Client: The target is a bacterial type II toxin-antitoxin system HicB family antitoxin.

Target sequence: MHQTIKAFIHRENGHYIAECHEIAVVTQGKTIDEVVSNLQEAVALHLEGENLAEFNLAPHPTLLVTIELEPIPHAA

Starting antibody Fv: VH: QVQLVQSGAEVKKPGSSVKVSCKASGYTFTKYLMHWVRQAPGQGLEWIGVIDPKDGETAYNQKFKGRATITADKSTSTAYMELSSLRSEDTAVYYCARDIGRKPSIFSPLRVWGQGTLVTVSS VL: QIQLTQSPSSLSASVGDRVTITCSASSSVLFVYWYQQKPGKAPKAWIYKSKLLQSGVPSRFSGSGSGTDYTLTISSLQPEDFATYYCQQDDDYPLTFGGGTKVEIK

Structure prediction before any mutation:
Amino acid sequence: MHQTIKAFIHRENGHYIAECHEIAVVTQGKTIDEVVSNLQEAVALHLEGENLAEFNLAPHPTLLVTIELEPIPHAA
Amino acid sequence: QVQLVQSGAEVKKPGSSVKVSCKASGYTFTKYLMHWVRQAPGQGLEWIGVIDPKDGETAYNQKFKGRATITADKSTSTAYMELSSLRSEDTAVYYCARDIGRKPSIFSPLRVWGQGTLVTVSS
Amino acid sequence: QIQLTQSPSSLSASVGDRVTITCSASSSVLFVYWYQQKPGKAPKAWIYKSKLLQSGVPSRFSGSGSGTDYTLTISSLQPEDFATYYCQQDDDYPLTFGGGTKVEIK
Repeated sequence: MHQTIKAFIHRENGHYIAECHEIAVVTQGKTIDEVVSNLQEAVALHLEGENLAEFNLAPHPTLLVTIELEPIPHAA
Repeated sequence: QVQLVQSGAEVKKPGSSVKVSCKASGYTFTKYLMHWVRQAPGQGLEWIGVIDPKDGETAYNQKFKGRATITADKSTSTAYMELSSLRSEDTAVYYCARDIGRKPSIFSPLRVWGQGTLVTVSS
Repeated sequence: QIQLTQSPSSLSASVGDRVTITCSASSSVLFVYWYQQKPGKAPKAWIYKSKLLQSGVPSRFSGSGSGTDYTLTISSLQPEDFATYYCQQDDDYPLTFGGGTKVEIK
């Protein structure tokens, strides 16, 4: 069973998009803090009342978040 | 256990109304949106509308606006969909489905569905 | 309103075949969800991109695409994959589904 829920954050159309691997949750936000906050809320809502074993998840899983960022460009 | 249990099958005459219920259990009813989707025999899925049970706010597919009324009773954790001025083409299985997307910023598929309610409209 | 057009509407294939179902949106969407529905049952959330939406979904199912064009692929068709498959968007209300693709096993 997975001890973590993995999520990937990338930027698209001026927003950050967070996508979960193990469960069907996608969130967006204008900032990294906002999209992570929405992700935490959505994951909690998704798991409420669920049998976590059906998702191959351990009790009380944590979030592991990977963020894709563009390198800071070298201005000159 | 998260569960949505719908009312039983109904046979209706054209021009009448039907009200289908969807009883939720195993979760906090007011935290989640409730959608209604129908499926005519041998046909695809058609979204009717959605309610946020927390405040009763609704949105409807324009096709059903004026005929469909979606409501929720927080005290019984039950959502309702009423369809008026029934026609034979309204014969379908009507489903309720739970959505976690309470905010525009949260997207999730419809994972929890009721068993469906067959509504038959015949002369 | 965002319209989703699925192709084909039905197909018949042999066990072991690679099956591809397409879903075309009338305007750009962030993603689509795929549902599997068997006769007499409610739809089941099935796949989102290459992510399995339930623990029982076989790894032979995958999704791909972006913008307006999305596909569901079954890499090696099995008898239990007989069902109708729907794509769905929730970028904008009304929520819309594709017309469905009925997969029949020869």

Consultant: Every structure and binding effect here is computed, not measured.

Client: Numbering sequentially along each chain, with H: for heavy, L: for light and no prefix for the target, is H:S105G an upgrade or a downgrade?

Consultant: A predicted upgrade, and it becomes the current lead. In CDR-H3, H:Ser105 rests against Gln28 and hydrogen-bonds to it backbone to backbone. Glycine keeps that bond, while neighbouring H:Ile106 trades Thr27 for Asn38. A more flexible loop may settle better, but the contacts don't establish why: H:Arg98 also loses its salt bridge to Glu50.

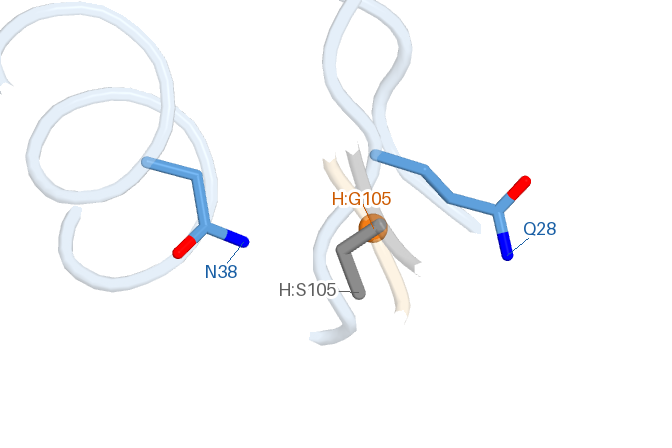
H:S105G beside Gln28 and Asn38, with the old side chain gray, the new orange and target residues blue. Throughout, dashed lines are the polar contacts of just the one model drawn; a bond that most other predictions lack is treated as absent in the text.

Client: Does binding survive H:R111W + L:K51Y intact?

Consultant: No, predicted binding weakens sharply, with no reliable pose. H:Arg111 in CDR-H3 lies against His46 and pairs with Glu50, whereas L:Lys51 in CDR-L2 has no stable contact. Losing the charge pair is the likelier cause, though this trial cannot separate the mutations.

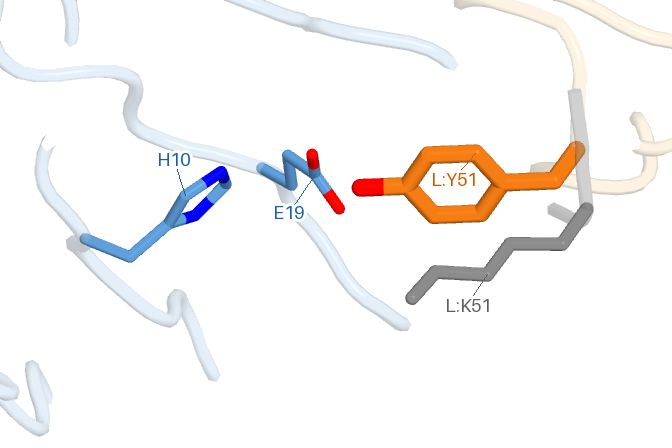
L:K51Y near His10 and Glu19, overlaid on the earlier pose.

Client: If we introduce H:R111N + L:L52Y, should we expect improvement?

Consultant: No, expect a steep decline and no dependable placement. L:Leu52 in CDR-L2 has no consistent contact to lose, so suspicion again falls on position H:111. Asparagine is short and neutral, and cannot replace arginine's salt bridge.

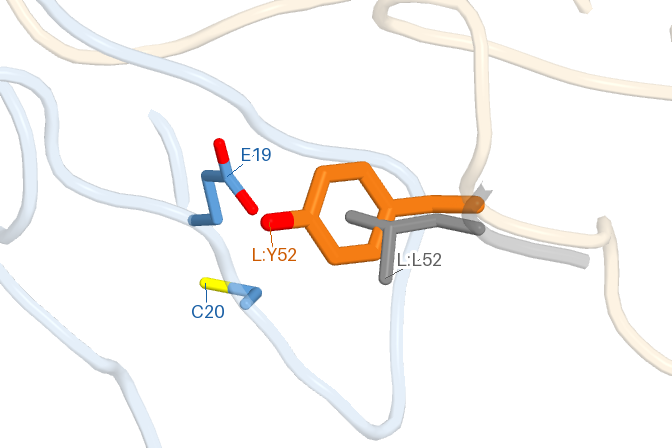
L:L52Y near Glu19 and Cys20, overlaid on the earlier pose.

Client: Is H:G105H + L:F31L an upgrade or a downgrade?

Consultant: Neither; a predicted sideways move, so the current lead stays. Histidine preserves the backbone bond to Gln28, and leucine in CDR-L1 covers Val26 as phenylalanine does. Both interactions apparently tolerate another side chain.

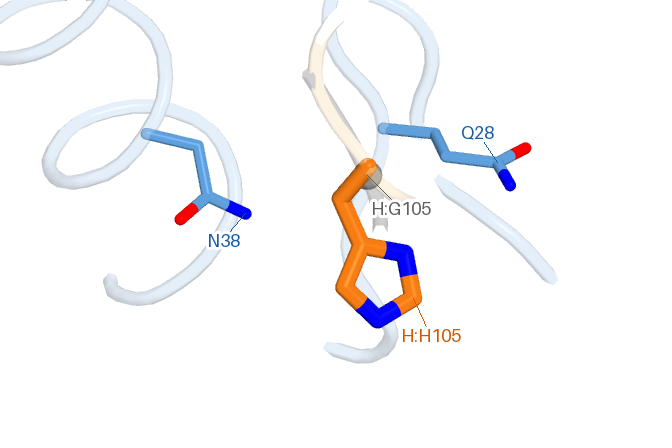
H:G105H beside Gln28 and Asn38.

Client: Does binding survive H:I106V + H:P109L?

Consultant: No, modelled binding falls heavily, and the pose becomes uncertain. In CDR-H3, H:Ile106 sits against helix residues Asn38, Glu41 and Ala42, and H:Pro109 against Ala24. Valine shortens the reach to the helix, while leucine adds bulk and releases proline's backbone restraint. Either could be responsible.

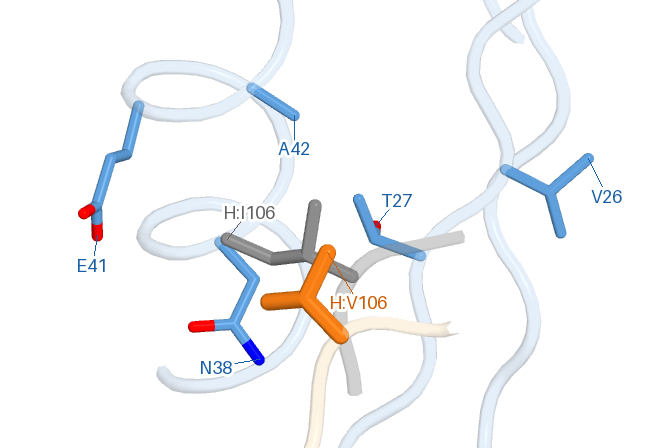
H:I106V near Asn38, Glu41 and Ala42, overlaid on the earlier pose.

Client: Should we expect improvement from H:I106T + L:F31Y + L:Y48R?

Consultant: No, expect a large decline, without a trustworthy complex. Framework residue L:Tyr48 hydrogen-bonds to the backbone of Cys20 and Ile23 and covers Ala24 and Val26. L:Phe31 also touches Val26, and H:Ile106 meets the helix. All three replacements are more polar, which may suit these partly nonpolar surfaces poorly.

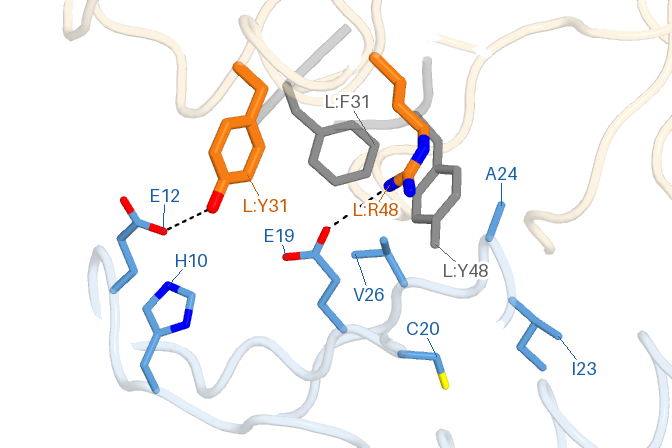
L:Y48R and L:F31Y near Cys20, Ile23, Ala24 and Val26.

Client: Is H:G105L + H:I106P an upgrade or a downgrade?

Consultant: A major predicted downgrade, with no convincing docking. H:Gly105 pairs with the Gln28 backbone while H:Ile106 reaches the helix. Leucine followed by proline restricts the loop's shape, perhaps preventing it from doing both jobs.

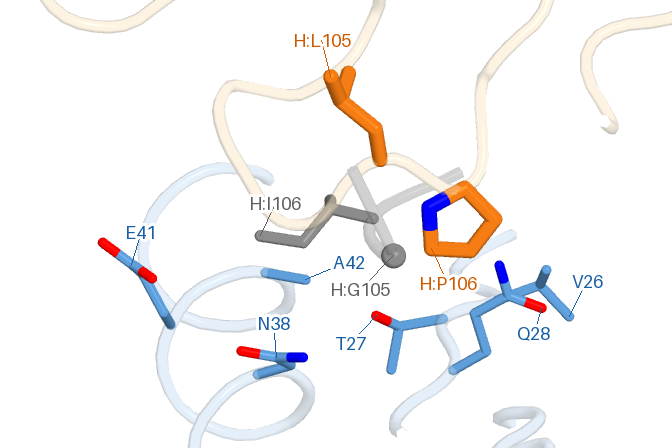
H:G105L and H:I106P near Gln28, Asn38, Glu41 and Ala42.

Client: Does binding survive H:T28K + H:P109Y + L:Q54Y intact?

Consultant: No, it is predicted to weaken greatly, leaving the placement unresolved. H:Thr28 in CDR-H1 hydrogen-bonds to Glu48 through backbone and side chain, H:Pro109 touches Ala24, and L:Gln54 in CDR-L2 has no regular partner. Removing threonine's hydroxyl or crowding Ala24 could hurt, but neither is isolated.

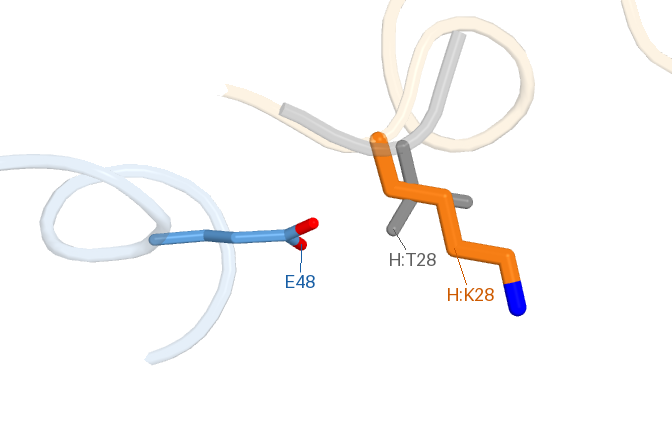
H:T28K beside Glu48, overlaid on the earlier pose.

Client: If we introduce H:I100R + H:K103R, should the binder improve?

Consultant: No, expect a large decline. In CDR-H3, H:Ile100 nestles against Ala42, Leu45 and His46. Arginine there adds a hydrogen bond to the Leu45 backbone but loses Ala42. H:Arg103 keeps lysine's links to Asn38 and Glu41, while H:Ser108 and H:Pro109 let go of Ala24. A long, charged residue on a largely nonpolar patch is a plausible cause, though both mutations may contribute.

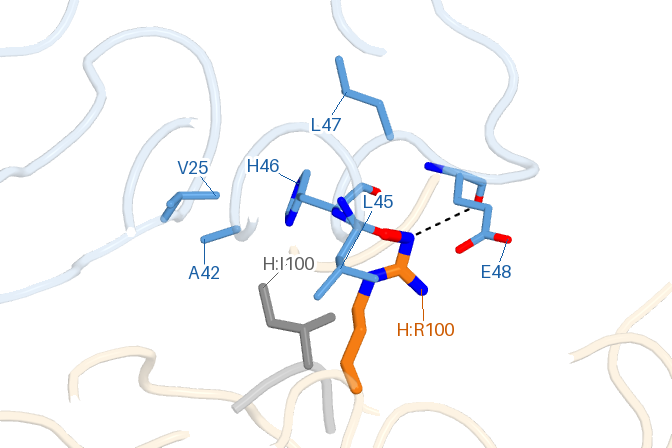
H:I100R near Ala42, Leu45 and His46.

Client: Is H:Y32H an upgrade or a downgrade?

Consultant: A predicted downgrade. H:Tyr32 in CDR-H1 lies against Leu45 and Glu48, hydrogen-bonding to both. Histidine still touches Leu45 and bonds to Glu48, but loses the Leu45 backbone bond and the Glu48 packing, probably because it is shorter. The salt bridge from H:Lys31 to Glu48 also disappears.

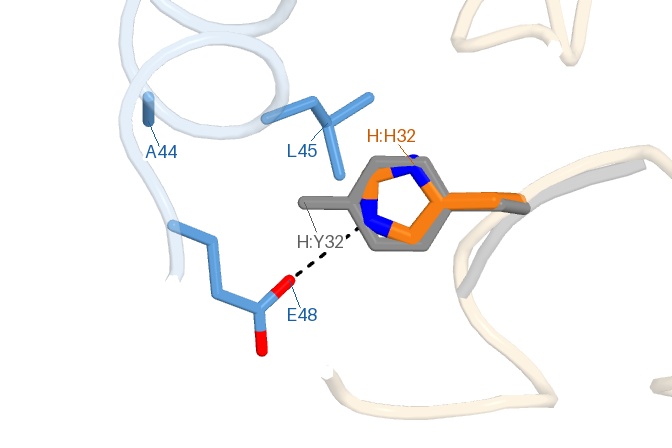
H:Y32H beside Ala44, Leu45 and Glu48.

Client: Does binding survive H:K31N + L:K51Y?

Consultant: Yes, and it is predicted to improve, so both join H:S105G in the current lead. In CDR-H1, H:Asn31 gives up lysine's Glu48 salt bridge and most of its Leu45 contact. L:Tyr51 gains a hydrogen bond to Glu19 where lysine has no lasting partner. H:Arg111 adds a bond to His46, and L:Lys49 reaches Val26. The credit belongs to the pair, but tolerance of L:K51Y here suggests H:R111W drives the loss in the second trial.

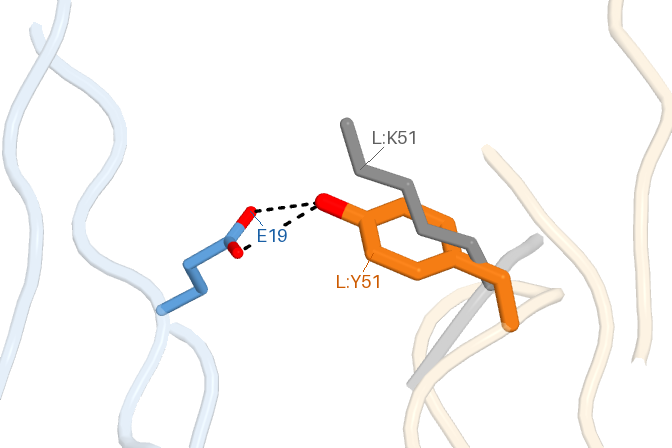
L:K51Y beside Glu19.

Client: Should we expect improvement from H:R98K + H:I100W + H:F107L?

Consultant: No, expect a severe decline. Within CDR-H3, H:Lys98 loses arginine's faint contacts, and H:Leu107 keeps phenylalanine's backbone bond and packing with Val26. H:Trp100 retains His46 but loses Ala42 and Leu45, making its bulk a suspect. The loop also releases Asn38 and its hydrogen bond to Ala24.

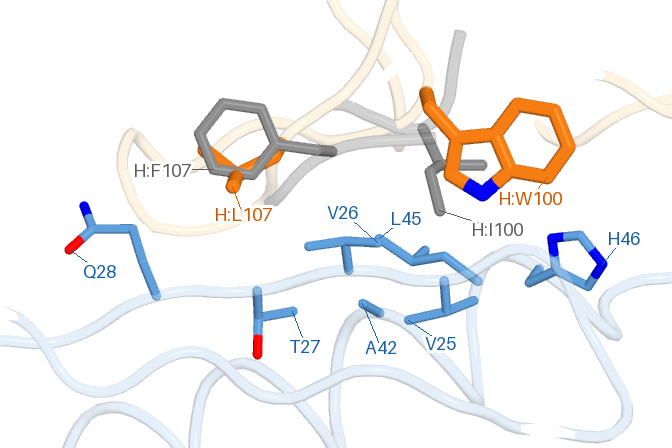
H:F107L and H:I100W near Val26, Gln28, Ala42, Leu45 and His46.

Client: Is H:I100L an upgrade or a downgrade?

Consultant: Neither; predicted binding is about level, and the current lead keeps isoleucine. Leucine loses Ala42 but holds Leu45 and His46. Similar size and hydrophobicity seem sufficient, so losing Ala42 alone is unlikely to explain the arginine variant's decline.

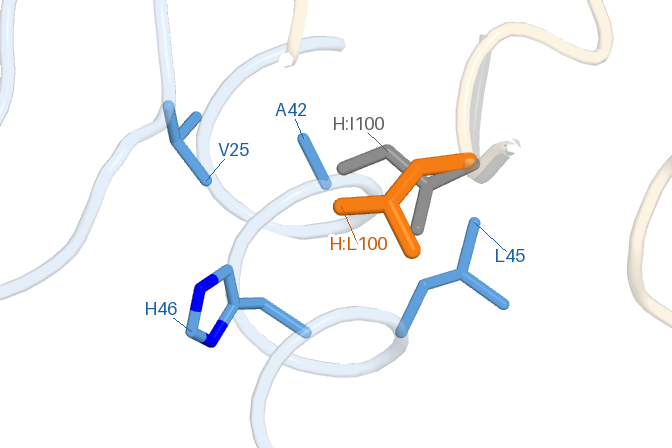
H:I100L near Ala42, Leu45 and His46.

Client: Does binding survive H:I100W alone?

Consultant: No, computed binding drops sharply, and no credible pose emerges. Tryptophan is hydrophobic too, but probably too large for isoleucine's place against Ala42, Leu45 and His46. It could account for the triple mutant's decline, although that doesn't clear H:R98K or H:F107L.

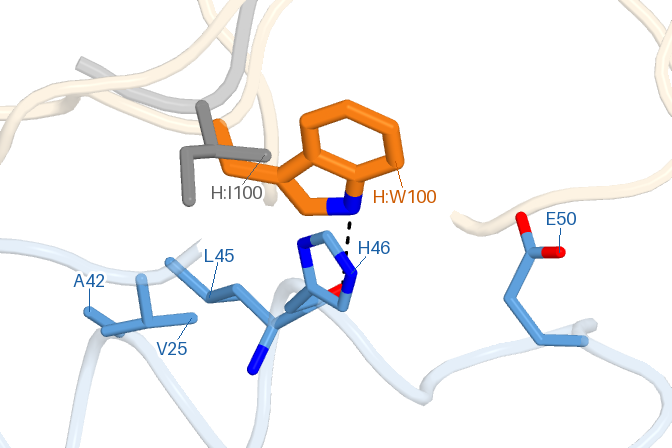
H:I100W near Ala42, Leu45, His46 and Glu50.

Client: If we introduce L:L30Q + L:Q54N + L:L95W, should we expect improvement?

Consultant: Yes, improvement is expected, and all three enter the current lead. In CDR-L1, L:Gln30 grazes Ile17 as well as the Gln28 that leucine brushes. L:Asn54 in CDR-L2 only skims Ala24, like glutamine, and neither residue at L:95 in CDR-L3 makes sustained target contact. These contacts don't explain the gain.

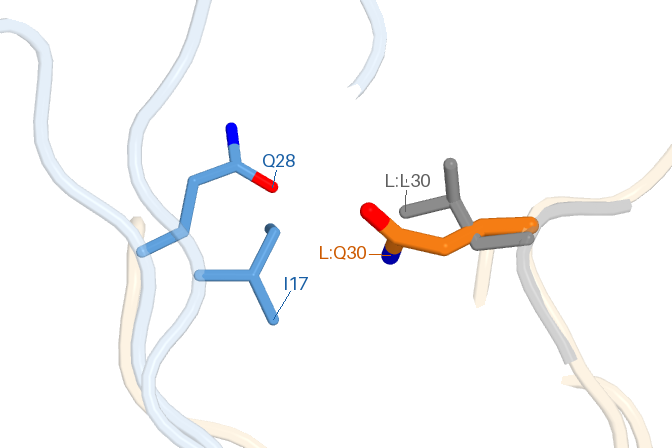
L:L30Q near Ile17 and Gln28.

Client: Which design is best overall?

Consultant: The one carrying H:K31N + H:S105G + L:L30Q + L:K51Y + L:Q54N + L:L95W. It is predicted to bind far better than the start, with a confidently modelled interface.

Final sequence: VH: QVQLVQSGAEVKKPGSSVKVSCKASGYTFTNYLMHWVRQAPGQGLEWIGVIDPKDGETAYNQKFKGRATITADKSTSTAYMELSSLRSEDTAVYYCARDIGRKPGIFSPLRVWGQGTLVTVSS VL: QIQLTQSPSSLSASVGDRVTITCSASSSVQFVYWYQQKPGKAPKAWIYKSYLLNSGVPSRFSGSGSGTDYTLTISSLQPEDFATYYCQQDDDYPWTFGGGTKVEIK

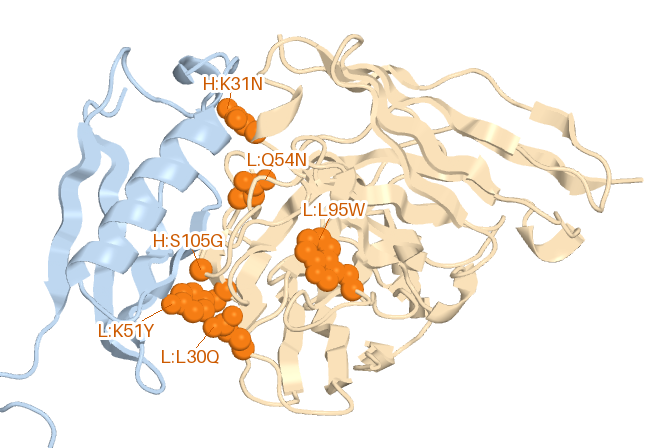
The final complex, with the target pale blue, the binder pale orange and mutated side chains as orange spheres.

Client: What does this target want from a binder?

Consultant: The predictions favor a CDR-H3 that engages both strand and helix. H:Gly105 and H:Phe107 pair with the backbone of Gln28 and Val26, while medium-sized aliphatic side chains meet the helix: isoleucine or leucine at H:100, and isoleucine at H:106. H:Pro109 and L:Tyr48 cover Ala24, and a hydrophobic residue at L:31 covers Val26.

Around that core, they favor positive charges or hydrogen-bond donors facing the glutamates: H:Arg111 for Glu50, H:Lys103 for Glu41, H:Thr28 and H:Tyr32 for Glu48, and L:Lys49 and L:Tyr51 for Glu19. Not every salt bridge is needed, since improved designs shed those from H:Lys31 and H:Arg98.

They most clearly disfavor tryptophan at H:100 and histidine at H:32. Arginine at H:100 and replacements of H:Ile106, H:Pro109, H:Arg111 or L:Tyr48 also look risky, though that evidence comes only from combined mutations.